Interviewer: The starting design is a nanobody against a bacterial HEPN domain-containing protein.

The target sequence: MNFFDTFQDDLKKQRYKKAAFELHQATERFYSCLLLVLTNYKPNTHNLKLLNSLSILQDERLAEVFPQDSKFQRRRFQLLKRAYVDARYSEHYQITEEELTWLAERVRDLQALTEELCLEKIESFER

The nanobody sequence: QVQLQESGGGLVQAGDSLRLSCAASGRTDDLDAMGWFRQAPGKEREFVAASHYKDFYADSVKGRFTISRNNAKNTVYLQMNSLKPEDTAVYYCVALFLRQKEGGGSLEWTRYWGQGTQVTVSS

Co-folded model of the target and the binder:
Amino acid sequence: MNFFDTFQDDLKKQRYKKAAFELHQATERFYSCLLLVLTNYKPNTHNLKLLNSLSILQDERLAEVFPQDSKFQRRRFQLLKRAYVDARYSEHYQITEEELTWLAERVRDLQALTEELCLEKIESFER
Amino acid sequence: QVQLQESGGGLVQAGDSLRLSCAASGRTDDLDAMGWFRQAPGKEREFVAASHYKDFYADSVKGRFTISRNNAKNTVYLQMNSLKPEDTAVYYCVALFLRQKEGGGSLEWTRYWGQGTQVTVSS
Repeated sequence: MNFFDTFQDDLKKQRYKKAAFELHQATERFYSCLLLVLTNYKPNTHNLKLLNSLSILQDERLAEVFPQDSKFQRRRFQLLKRAYVDARYSEHYQITEEELTWLAERVRDLQALTEELCLEKIESFER
Repeated sequence: QVQLQESGGGLVQAGDSLRLSCAASGRTDDLDAMGWFRQAPGKEREFVAASHYKDFYADSVKGRFTISRNNAKNTVYLQMNSLKPEDTAVYYCVALFLRQKEGGGSLEWTRYWGQGTQVTVSS
């Protein structure tokens, strides 16, 4: 069962904090895999802002995954970023199904884009 | 608008050291990260190092290269030790900004590139 299957099950069961943590872990893994393929270096960090910045340095198409156009979008990225700690340990961390659904679409776009970029890199080795 | 100027490239022998500099000028507020990429002839551009709240290195240069940053001068440095012929490339500085668009509340990512500086390592 992949991360999105587990996420959808928890969303259906209204386990919103757990679902947020699962999205964070998926996001971290997609960024880390991308960076490993592109640079041969796997970052040792759980900070999604840092992983986002490093990924955009590699390819500016990554800037589109988490848009910064509105304060709702910026707030939703912050909810995802905070999920690593706060979703497990903070009673003040609250996230809605709408916010989770929006974030899940962002993470699916990240998965698709990182797969595309990894394939481009692998194809450059094979010529 | 931002301008990046690399310097410090040249011809050296294997085992030598070289220090690259890259200065950012113009509107340099909201600087998020700076780093280095390189491109050898006939090859794709590849990541070398980046400086954020901590430093990151491609595996091929880790332990030999050190990135550092002077935020007051908006300058990033790449100290390259134990140079090898395979380090031969044009080295490009890159800077990443997250800044507010004119007249609005939206932010945008903008990536700027330098012109590059040649590093040649002979055996």

How does it sit?

Designer: The binder's CDR2 lies against target Y41, P43 and L50, while CDR3 covers the target's helical I56 and L57 and reaches its Q68 loop. Numbering is sequential along each chain, not an antibody scheme. All structures and effects on binding here are computed, not measured.

Interviewer: The first step is W109→M + R111→P. Binder W109 rests on target K49, I56 and A63; binder R111 hydrogen-bonds to the target backbone at I56 and L57 and pairs with E60. Does binding survive?

Designer: No, predicted binding is severely impaired, and no reliable pose emerges. Losing either set of contacts could explain it, as could proline's backbone constraint.

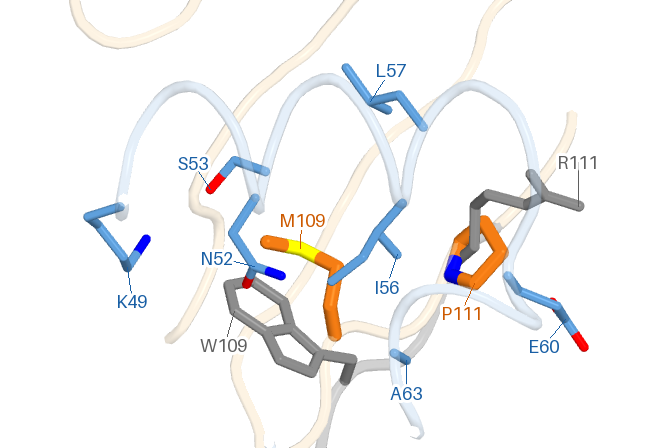
W109→M + R111→P overlaid on the earlier pose near target I56, L57 and E60, with old side chains gray, new ones orange and target residues blue. Throughout, dashed lines are the polar contacts of just the one model drawn; a bond that most other predictions lack is treated as absent in the text.

Interviewer: Should R111→L alone, removing that same arginine, be considered a downgrade?

Designer: Yes, a large predicted downgrade, with the binder's placement uncertain. Leucine offers packing, so the arginine's charge and hydrogen bonds probably matter.

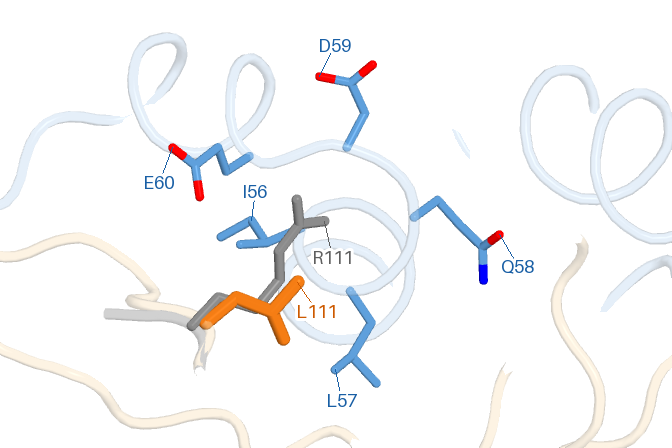
R111→L overlaid on the earlier pose, beside target L57 and E60.

Interviewer: Binder S106 lies against target D69. Is S106→G a stronger binder than the running best?

Designer: Yes, predicted to be much stronger, and it becomes the running best. Glycine only grazes target Q68, D69 and R74, while binder H52 gains a hydrogen bond to target S53. Glycine's flexibility may let the loop settle better.

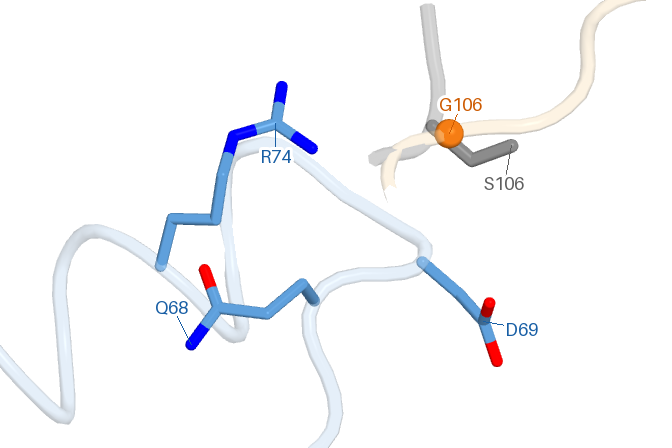
S106→G with target Q68, D69 and R74.

Interviewer: Binder A58 brushes target T39, and binder R111 still holds target L57 and E60. Does A58→G + R111→N leave binding intact?

Designer: No, modelled binding falls sharply, without a dependable pose. Given the leucine result, losing the arginine is the likelier cause, though this step doesn't isolate it.

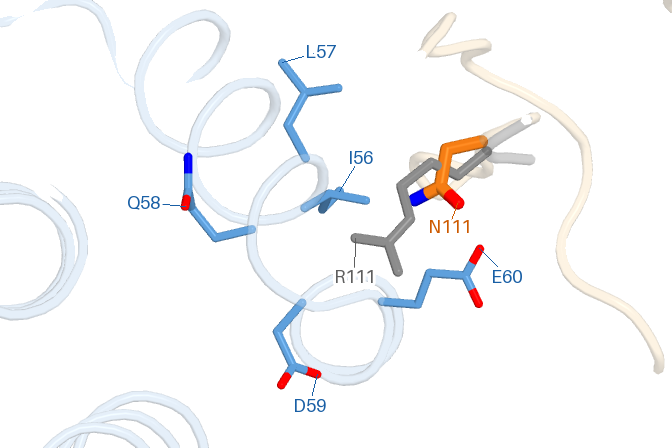
R111→N overlaid on the earlier pose, near target L57 and E60.

Interviewer: Binder D32 forms a salt bridge with target K49 and a hydrogen bond with target S53; binder L98 touches target Q68. Is D32→E + L98→F a downgrade?

Designer: Yes, a large one in the prediction. Glutamate keeps the salt bridge but loses the hydrogen bond, and phenylalanine still meets target Q68. Binder F37 and W109 gain packing, but binder L96 leaves target I56 and L57. Either larger side chain might shift the fit.

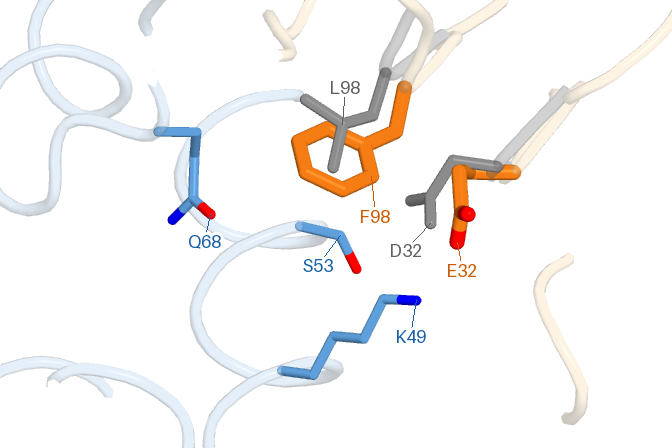
D32→E + L98→F with target K49, S53 and Q68.

Interviewer: Binder G105 scarcely reaches target D69. Is G105→W stronger than the running best?

Designer: No, it is predicted to be far weaker, with no trustworthy pose. That faint contact doesn't explain it; perhaps the loop cannot keep its shape with so bulky a residue.

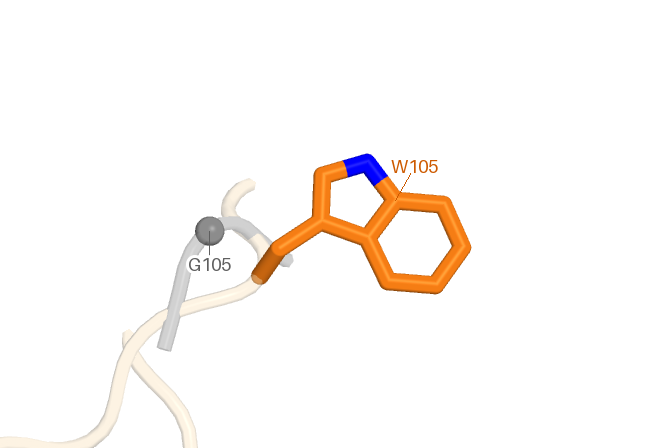
G105→W, with no target residue close enough to be drawn.

Interviewer: W109→G removes the ring lying on target K49, I56 and A63. Is binding preserved?

Designer: No, computed binding suffers greatly, and the pose is unresolved. The ring's broad nonpolar surface probably helps secure CDR3 against the helix.

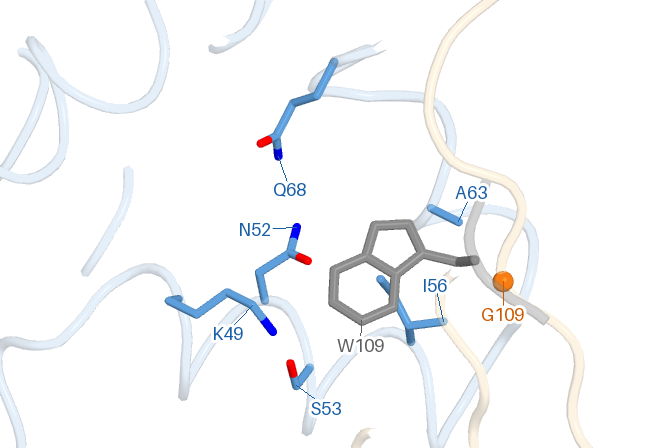
W109→G with target K49, I56 and A63.

Interviewer: Should A58→E, at the alanine skimming target T39, count as a downgrade?

Designer: No, the prediction is essentially a lateral move, and the running best keeps alanine. Glutamate only skims target T39 and N40, suggesting a peripheral position.

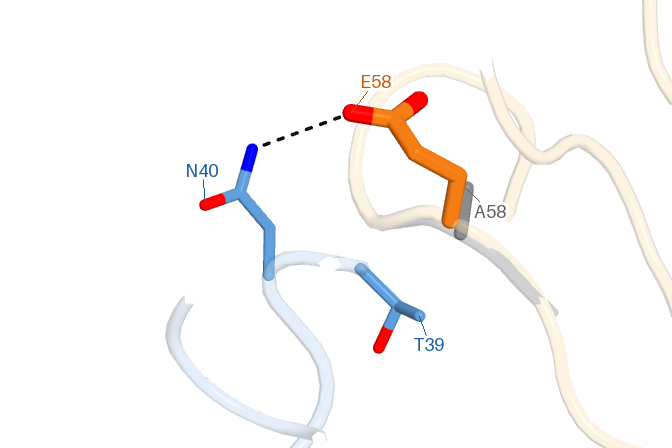
A58→E beside target T39 and N40.

Interviewer: Binder L96 nestles against target S53, I56 and L57. Does L96→M make a stronger binder?

Designer: No, a much weaker one is predicted, with no convincing placement. Methionine is also hydrophobic, so leucine's branched shape seems to matter.

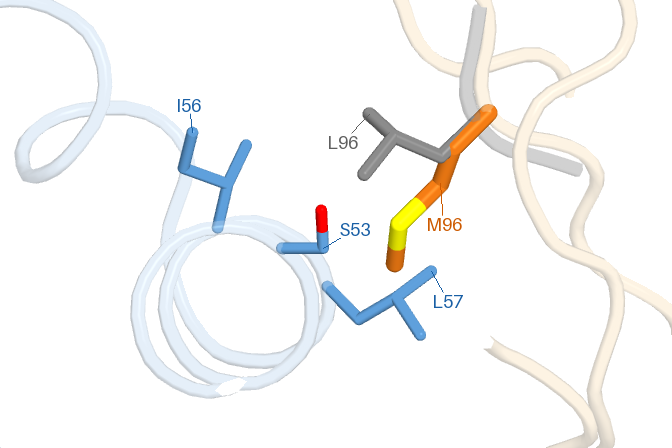
L96→M overlaid on the earlier pose, with target S53, I56 and L57.

Interviewer: Binder H52 touches target L50 and hydrogen-bonds to target S53. Does H52→L leave binding intact?

Designer: No, it impairs predicted binding. Leucine touches both residues but cannot make the hydrogen bond, which may be the cost in this design.

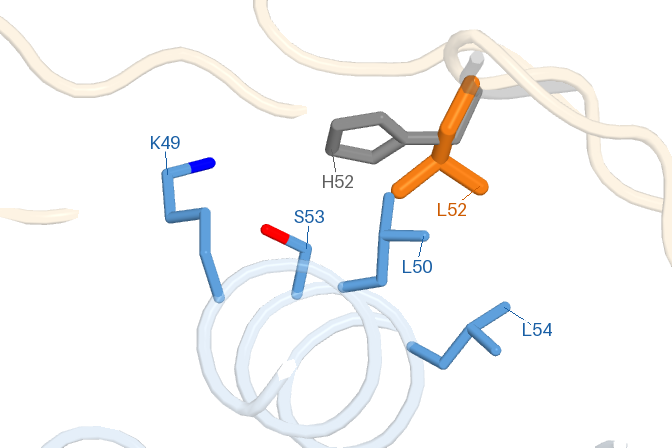
H52→L with target L50 and S53.

Interviewer: Binder Y53 lightly contacts target N47 and L50, as binder G106 does target Q68, D69 and R74. Is Y53→T + G106→D a downgrade?

Designer: Yes, a predicted downgrade. Threonine grazes target L50, and aspartate presses against target D69. Binder L107 loses its backbone hydrogen bond with target Q68, and binder R111 its salt bridge. Neighboring negative charges may disturb the loop, but either change could be responsible.

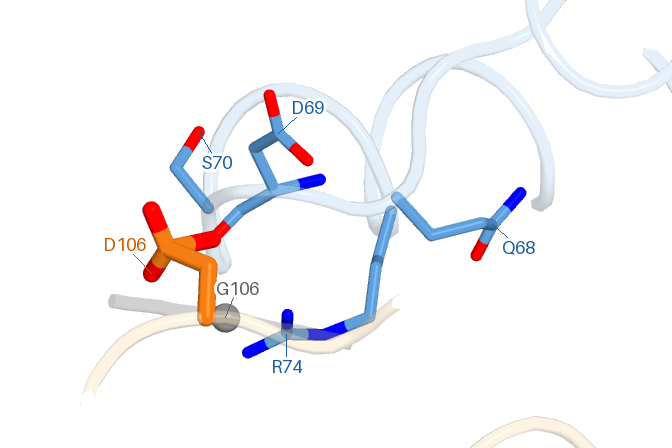
G106→D with target Q68, D69 and R74.

Interviewer: Y53→E + D59→Q replaces that same tyrosine and an aspartate hydrogen-bonded to target N40. Is it stronger than the running best?

Designer: Yes, stronger in the prediction, and both changes carry forward. Glutamate hydrogen-bonds to target N47. Glutamine rests on target N40, its backbone bonding to that of target T39, and binder K62 gains a hydrogen bond to target Y41. These polar contacts plausibly help, though neither change earns the credit alone.

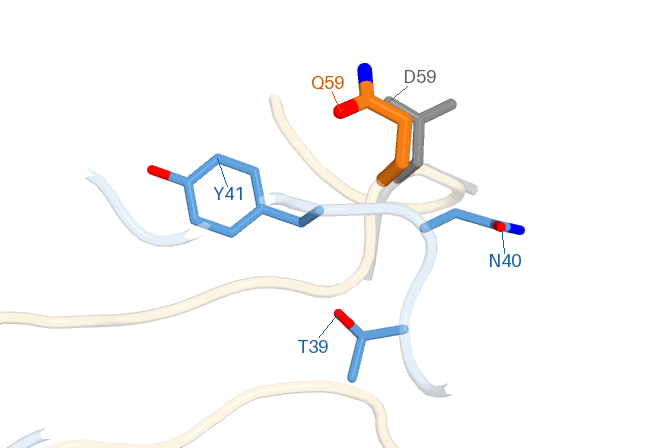
D59→Q with target T39, N40 and Y41.

Interviewer: Binder K54 touches target L50 and hydrogen-bonds to the backbone of target N44; binder G105 just reaches target D69. Does binding hold with K54→Q + G105→D?

Designer: Yes, and it is predicted to improve, making this the running best. Glutamine keeps the packing without the hydrogen bond, while the backbone of binder D105 bonds to target R74. An acid may suit that arginine's surroundings, but the two changes aren't separated.

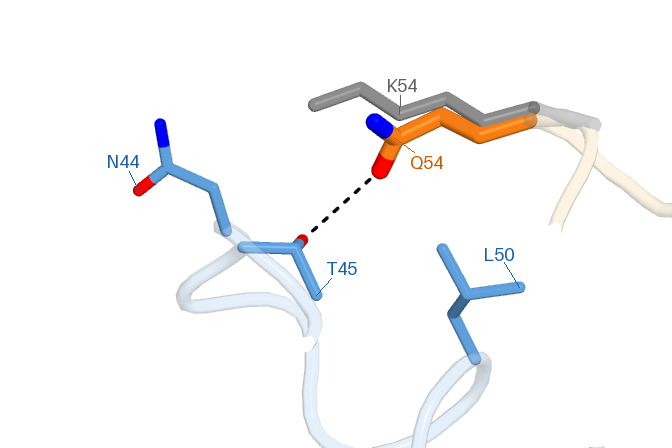
K54→Q with target N44, T45 and L50.

Interviewer: Should D32→Y, replacing the aspartate bonded to target K49 and S53, be considered a downgrade?

Designer: Yes, binding is expected to weaken. Tyrosine lies against both but makes neither polar bond. Binder W109 gains contact with target S53, yet binder L96 loses target I56 and L57, and binder L98 loses target Q68. As with glutamate, a longer side chain here may displace CDR3.

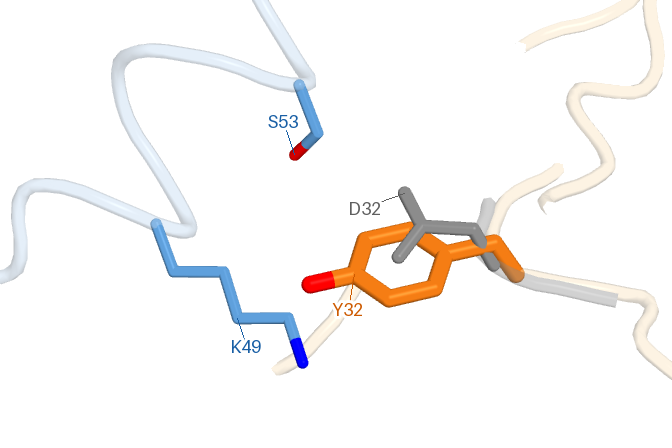
D32→Y with target K49 and S53.

Interviewer: Binder H52 still meets target L50 and S53; binder L107 pairs backbones with target Q68 and leans on target R74. Is H52→L + L107→Y stronger?

Designer: No, it is predicted to be about equivalent, so neither change is kept. Tyrosine preserves both contacts, and leucine again packs without hydrogen bonding. Binder E53 and Q59 lose hydrogen bonds, while binder R111 gains one and binder F47 and E53 add packing. Tyrosine might offset leucine's earlier cost, but so might the changes kept since then.

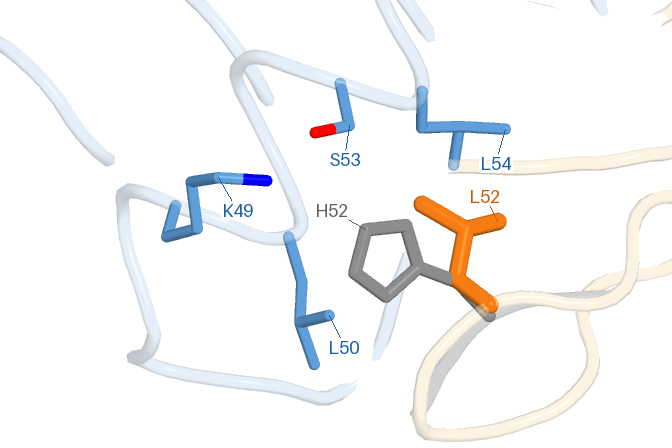
H52→L with target K49, L50, S53 and L54.

Interviewer: Which design is best overall?

Designer: The one carrying Y53→E + K54→Q + D59→Q + G105→D + S106→G. It is predicted to bind far better than the start, with a confidently modelled interface.

Its sequence: QVQLQESGGGLVQAGDSLRLSCAASGRTDDLDAMGWFRQAPGKEREFVAASHEQDFYAQSVKGRFTISRNNAKNTVYLQMNSLKPEDTAVYYCVALFLRQKEGGDGLEWTRYWGQGTQVTVSS

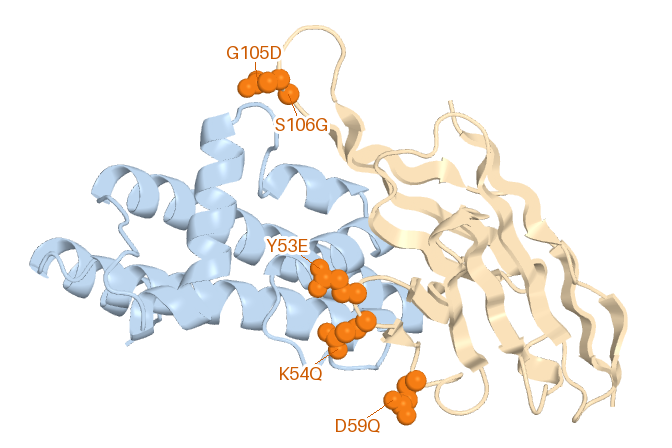
The whole final complex, with the target pale blue, the binder pale orange and side chains that differ from the start as orange spheres.

Interviewer: What does this target want from a binder?

Designer: The predictions favor a close fit around the target helix from K49 to L57. On the binder, that means branched leucine at 96, broad tryptophan at 109, arginine at 111 to reach the target's backbone and E60, and short aspartate at 32 for target K49 and S53. Histidine suits binder position 52, though leucine is tolerated in one combination.

They also favor glycine at binder position 106, beside the backbone pairing with target Q68, and the polar pairs E53 with Q59 and Q54 with D105 on the binder. They disfavor replacing the binder's L96, W109 or R111, enlarging its residue 32, or putting tryptophan at its position 105.